# Side-chain replacements in a nanobody against a chagasin domain protein

A glutamate on one strand of the target lies among several residues of the nanobody's CDR3 loop, which meet it through hydrogen bonds and a salt bridge. The target is a proteinase inhibitor I42 chagasin domain-containing protein from Flavobacteriaceae, and the sequence shown may be a single domain of it.

Target: MLSIGLVTIGCGRPITKNDNGRIIELSEDDVFTIKLKEPVQSEYEWSIVSKNNHIKLTEPIIRNDTDISTEFTFEFKTVGTGEDFLKLVYTNGPFIKDSFELRVIVGTIGRIEANER

Starting nanobody: QVQLVESGGGLVQAGGSLRLACIASGRTDSIFITAWFRQAPGKEREFVAAINLELDKTYYGESVKGRFTISRDNAKNTVYLQMNRLKPEDTAVYFCAATDLWIASVRLPNRYGFWGQGTQVTVSS

The predicted pose of the binder on its target:
């Protein structure tokens, strides 16, 4: 059974670390948000290492610090139909502490996979 | 691998202008951000400007904002730094730097993995 190809991501719900390694299916001209929360740490940041053709950041990566955490927000839009493998890394210069991966499938406008109905 | 070569440095009178170029070669399609840093004798390396090549978003150090402009020519794999109204305080070695990561902390030198050799800019009074 190929259950991993039918991951349900609700409209407007941010993608988080719990979604690492999942597959999401979207239409063209959709948007999605990834929020990655870390303990307060000034030296590390989440960044994008993959070059992608069907998802694009719409604005610079947003970093929000609180007393107890730092949250990194990535706002994406989908462009054209196809498949991308998104990879993010949590780094301080050459040092890599964590990674996050997401397989993104972009279909024709108006086409929605079964679990999105 | 990415190689960066700076050009356009030299001696200029205060109030004058210079245009630096950072020419990239190798795997240039992997670059997300190109930046300029400078280092004057006895001082720490200072952030000058950066450009995010995916968004065409630019960033400037406070001491150069309004006087310097960073831009790019993708056809030539070149990023430029136009330096206007130069002051003696702008005297430094200027370094081009690039990263293959889409980072948020564009002002930090340690985020950049590729560096040129530097070009001297001297502004005389």

All structures here are computed, and every statement about binding rests on a prediction of the interface, not a measurement. Residues are numbered sequentially along each chain, without an antibody numbering scheme.

In the starting model, that glutamate, target E45, contacts binder A104, S105 and R111, while binder W102 pairs its backbone with that of target I48. CDR1 and binder E54 gather around target K51, and CDR2 also reaches the target loop at E59 and P60. Each candidate is made from the template, meaning the best design so far, and is compared with it.

## D100→W/R111→F

With the CDR3 replacements D100→W/R111→F, computed binding goes down sharply, and the starting design remains the template. Binder D100 only grazes target I48 and V49, whereas R111 lies against target E45, forms a salt bridge with it, and hydrogen-bonds to target N92 and the E43 backbone.

The candidate yields no reliable bound arrangement, so its contacts cannot be read. Phenylalanine cannot supply arginine's polar interactions, but the bulky tryptophan may also contribute to the loss.

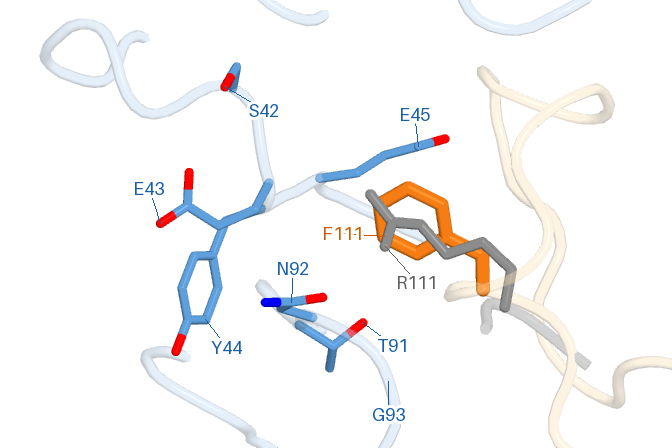
The R111→F replacement, with the old side chain in gray, the new one in orange, and target residues including E43, E45 and N92 in blue. Here and below, any dashes link polar atoms that lie close in one sampled model; some don't hold up in repeat predictions, and the text doesn't count them.

## I31→L/K57→T

The pair I31→L/K57→T is expected to enhance affinity, and this candidate becomes the template. In CDR1, leucine keeps the backbone hydrogen bond that isoleucine makes to target K51. In CDR2, the long lysine rests against target P60, which the shorter threonine hardly reaches. These contacts do not explain the gain, and neither replacement can be credited alone.

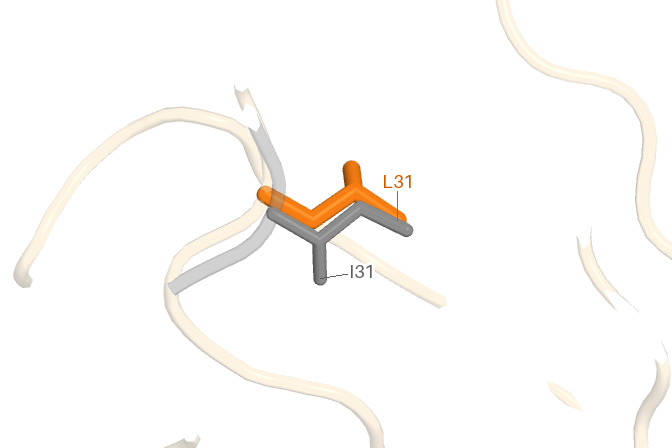
The I31→L replacement, with no target residue near enough to be drawn.

## S105→N

Computed binding falls steeply with S105→N in CDR3, so serine stays. Binder S105 hydrogen-bonds to target E45 through both its backbone and its side chain, and asparagine retains only the backbone bond. A small hydroxyl probably sits at the right distance from the carboxylate, where the longer amide cannot place its own donor.

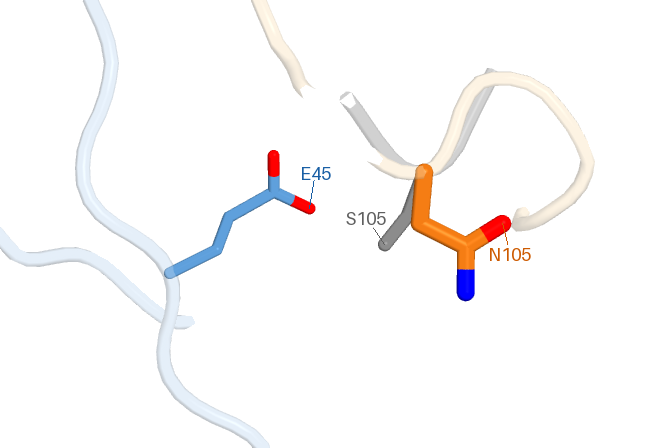
The S105→N replacement beside target E45.

## L55→Q/R111→H

The candidate carrying L55→Q/R111→H leaves computed binding about level and is not carried forward. Binder position 55 exchanges contact with target E59 for a hydrogen bond to the backbone of target L57. Histidine at 111 still lies against target E45 but loses the salt bridge and the bonds to target E43 and N92. Elsewhere, binder L101 gains contact with target T91.

The gains may offset the losses, or the arginine's polar contacts may matter less than their appearance suggests.

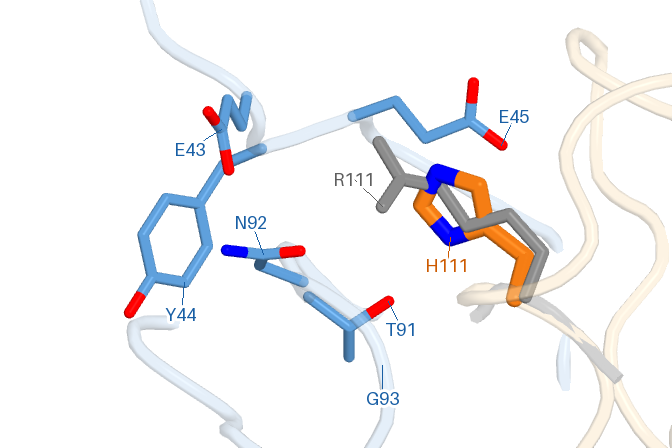
The R111→H replacement with target E43 to E45 and T91 to G93.

## D29→E/N110→A

Together, D29→E/N110→A are expected to reduce affinity, and the template is unchanged. Binder position 29 keeps its backbone hydrogen bond to target K51. At 110, alanine gives up the asparagine's hydrogen bond to target N92 and only brushes target G93. That missing bond is the likelier cause, although an effect of the longer acid in CDR1 cannot be excluded.

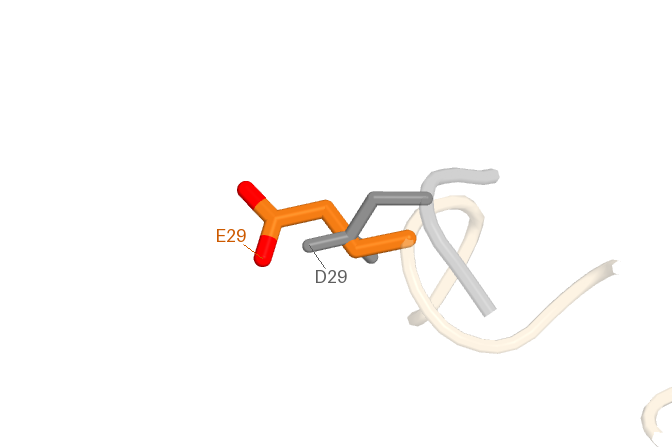
The D29→E replacement, with no target residue within drawing range.

## D100→E

Lengthening a CDR3 acid by D100→E makes no appreciable difference to computed binding, and aspartate is retained. Both side chains sit at the margin of target I48 and V49, so the extra methylene apparently finds nothing new to engage.

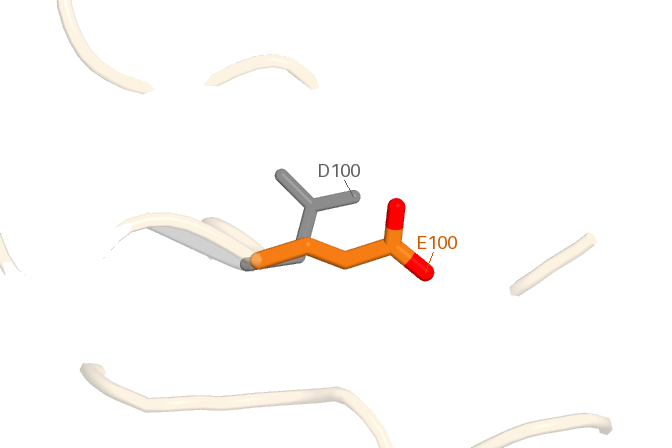
The D100→E replacement, with no target residue close enough to appear.

## T57→K/W102→F

Predicted affinity holds roughly steady with T57→K/W102→F, which is not adopted. The restored lysine again rests on target P60. Phenylalanine at 102 reproduces the tryptophan's contacts, pairing its backbone with target I48 and laying its ring against target I48, L57 and I61. This suggests that the aliphatic patch has no particular need for the larger indole, though the two replacements could mask each other.

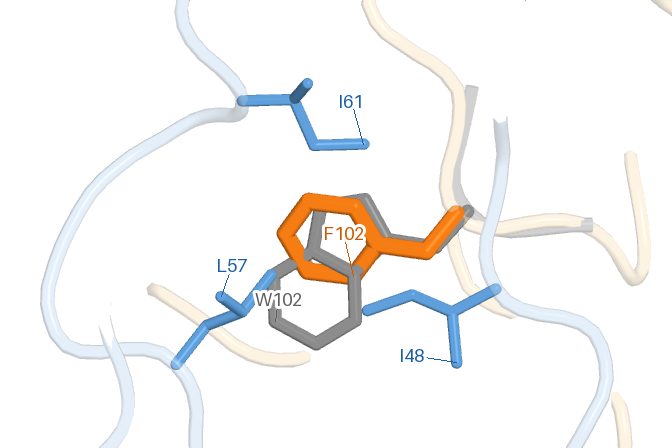
The W102→F replacement with target I48, L57 and I61.

## N110→D/R111→K

Computed binding goes down with the adjacent replacements N110→D/R111→K, and neither is kept. Aspartate at 110 loses the hydrogen bond to target N92 and makes only faint contact with target G93. Lysine at 111 preserves the salt bridge with target E45 and the bond to the E43 backbone, but it neither lies closely against E45 nor bonds to N92.

Target N92 thus loses its partners at both positions, a plausible reason for the decline. An added negative charge near the target's glutamates may also be unfavorable.

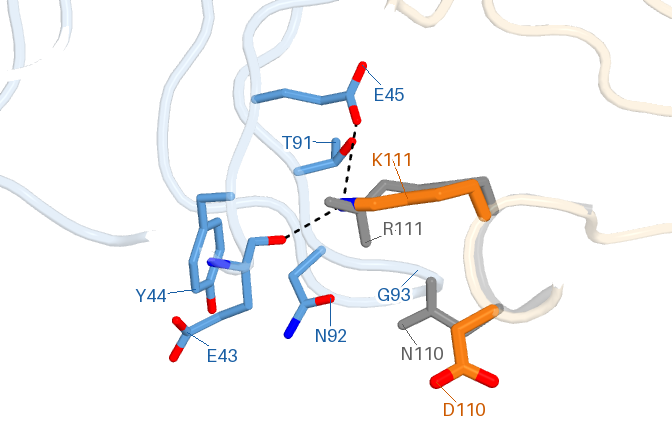
The N110→D/R111→K replacements with target residues including E43, E45, N92 and G93.

## L55→K

The CDR2 replacement L55→K is expected to leave affinity much as it is, so leucine remains. Like glutamine before it, lysine trades contact with target E59 for a hydrogen bond to the target L57 backbone. Binder W102 also loses contact with target I61. Position 55 seems to accept either a nonpolar contact or a polar one with little net effect.

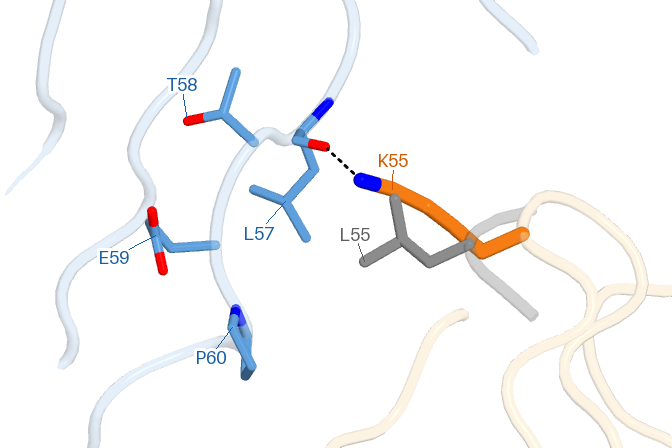
The L55→K replacement alongside target L57, T58, E59 and P60.

## E54→Q

E54→Q in CDR2 lowers computed binding, and the template keeps its glutamate. Binder E54 forms a salt bridge with target K51, whereas glutamine scarcely contacts that lysine. Because the two side chains are nearly the same size, the result points to negative charge as the useful property here.

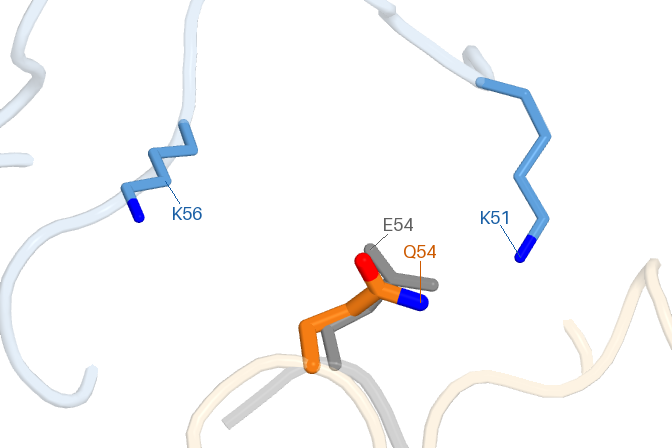
The E54→Q replacement with target K51 and K56.

## W102→Q

With W102→Q in CDR3, computed binding goes up sharply, and the candidate becomes the template. Glutamine maintains the backbone pairing with target I48 and still lies against target I48 and L57, but no longer reaches I61. Other contacts shift as well: binder L55 gains target L57, binder L101 gains target S47, and binder I103 loses its contact with target E45.

A polar residue is not an obvious match for an aliphatic patch. One interpretation is that the slim, flexible glutamine offers its methylenes to the patch while letting the neighboring loops settle more closely than a rigid ring allows. That reading also fits the lack of gain in the phenylalanine candidate.

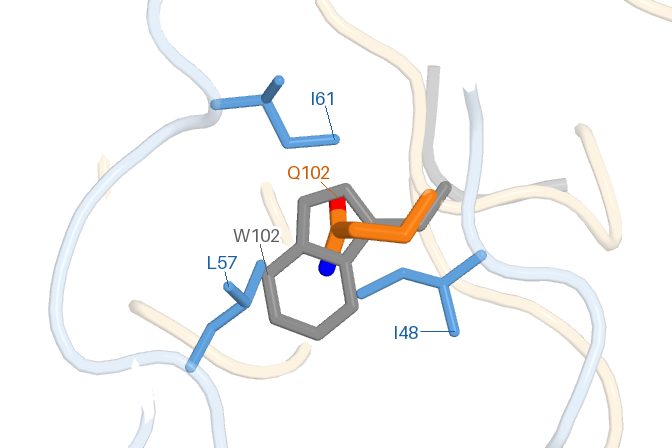
The W102→Q replacement with target I48, L57 and I61.

## S30→Q

Computed binding is essentially unchanged by S30→Q, which is not retained. Serine at this CDR1 position has only marginal contact with target K51, and the longer glutamine adds no firmer interaction.

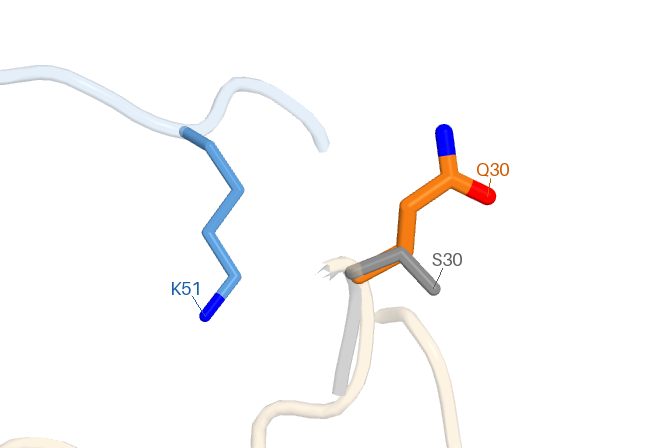
The S30→Q replacement near target K51.

## T57→K/D100→A

The combination T57→K/D100→A has about the same predicted affinity as the template, which stays in place. In this template, binder T57 rests against target P60, and lysine does likewise. Alanine at 100 remains as peripheral to target I48 and V49 as aspartate, suggesting that the charge there contributes little.

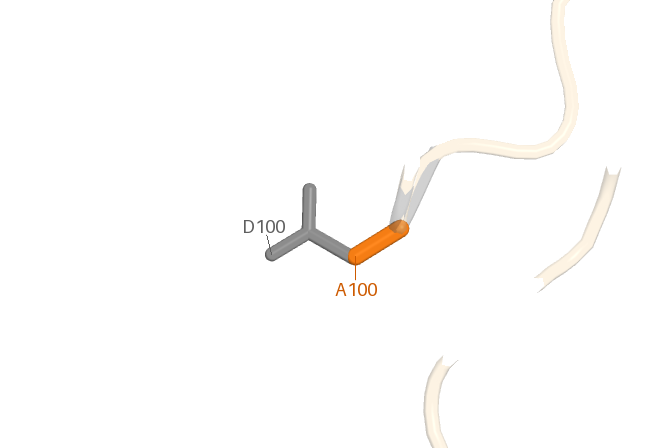
The D100→A replacement, with no target residue near enough to be shown.

## Q102→T/R111→K

The replacements Q102→T/R111→K are expected to reduce affinity greatly and are discarded. Threonine keeps the backbone pairing and side-chain contact with target I48, but touches target I61 in place of L57. Lysine at 111 retains the interactions with target E43 and E45 while losing the hydrogen bond to N92. In CDR1, binder L31 also loses its backbone bond to target K51.

The short, branched threonine may shift how the nanobody sits. However, lysine at 111 also appears in an earlier candidate with lower computed binding, and the two effects cannot be separated.

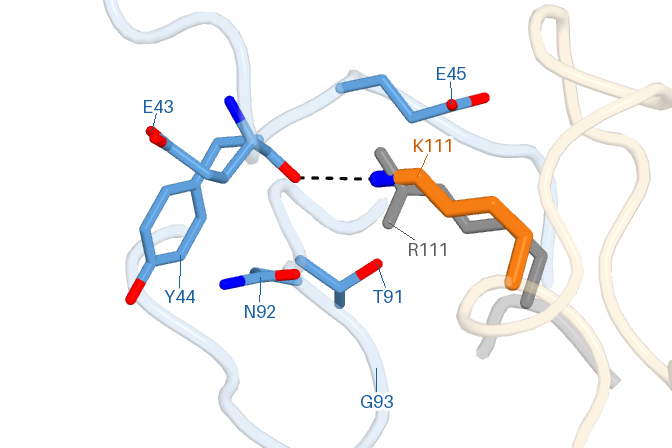
The R111→K replacement with target residues including E43, E45 and N92.

## S30→D/A104→F

Computed binding stays about even with S30→D/A104→F, and the template stands. Aspartate at 30 remains at the fringe of target K51 and forms no salt bridge despite its complementary charge. Phenylalanine at 104 keeps the alanine's backbone bond to target E45 and its contact with I61, and extends to target R63. There appears to be room for a ring, but the added contact brings no evident benefit.

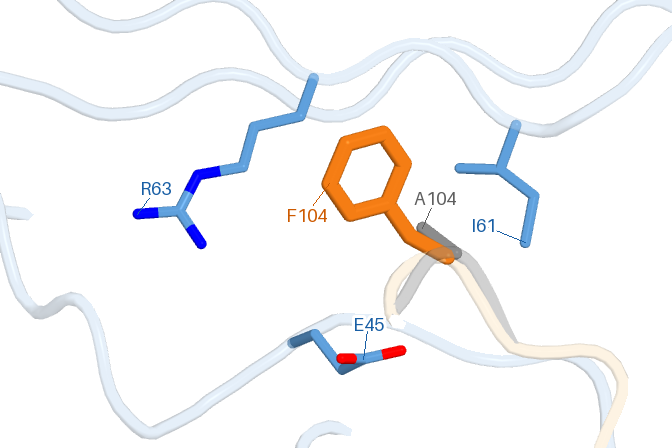
The A104→F replacement with target E45, I61 and R63.

## S30→L/Y59→S

No clear change in predicted affinity follows S30→L/Y59→S, and the pair is not adopted. Leucine at 30 only skims target K51, as serine does. Binder Y59 has a slight contact with target P60, and its replacement has no persistent target contact. Binder R111 also comes close to the similarly charged target R63, without an apparent net cost. Both replaced positions seem peripheral.

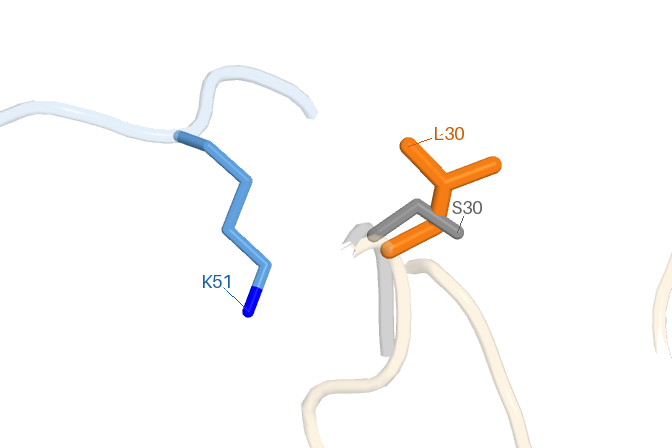
The S30→L replacement near target K51.

## The final design and the preferences of the site

The best design carries I31→L/K57→T/W102→Q. Its computed binding is far above that of the starting nanobody, and its interface is predicted with confidence.

Final nanobody: QVQLVESGGGLVQAGGSLRLACIASGRTDSLFITAWFRQAPGKEREFVAAINLELDTTYYGESVKGRFTISRDNAKNTVYLQMNRLKPEDTAVYFCAATDLQIASVRLPNRYGFWGQGTQVTVSS

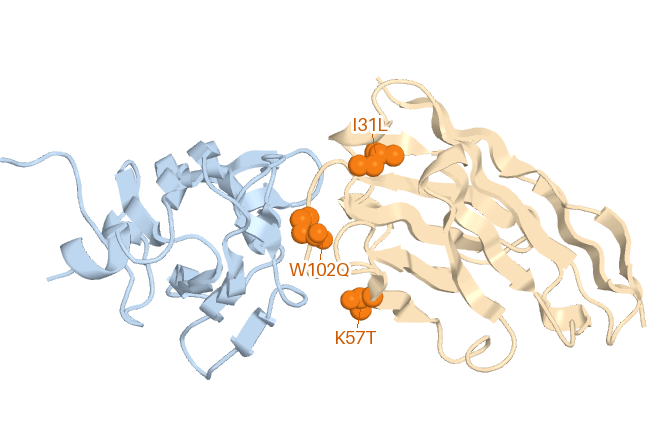
The whole final complex, with the target in pale blue, the binder in pale orange, and the side chains of I31→L/K57→T/W102→Q as orange spheres.

The predictions favor a binder whose CDR3 pairs its backbone with target I48 and holds polar contacts on either side. At binder position 102 they prefer glutamine to tryptophan, with binder L101 lying against target S47, V49 and V89 and binder L55 along target L57 to P60. Single replacements also support a small hydroxyl at 105 for target E45 and a negative charge at 54 for target K51, which CDR1 contacts through its backbone and F32.

Evidence from paired replacements is less direct. It favors keeping binder N110 and R111, which hydrogen-bond to target N92, although histidine at 111 is tolerated alongside glutamine at 55. Binder L31 and T57 are favored as a pair, but lysine returns to 57 in two candidates without a net penalty. Positions 30, 55, 59 and 104 tolerate the replacements tried, and position 100 accepts glutamate or alanine.

The predictions argue most directly against asparagine at 105 and neutral glutamine at 54. They also disfavor the combinations D100→W/R111→F, D29→E/N110→A, N110→D/R111→K and Q102→T/R111→K, each of which replaces a side chain that bonds to target N92.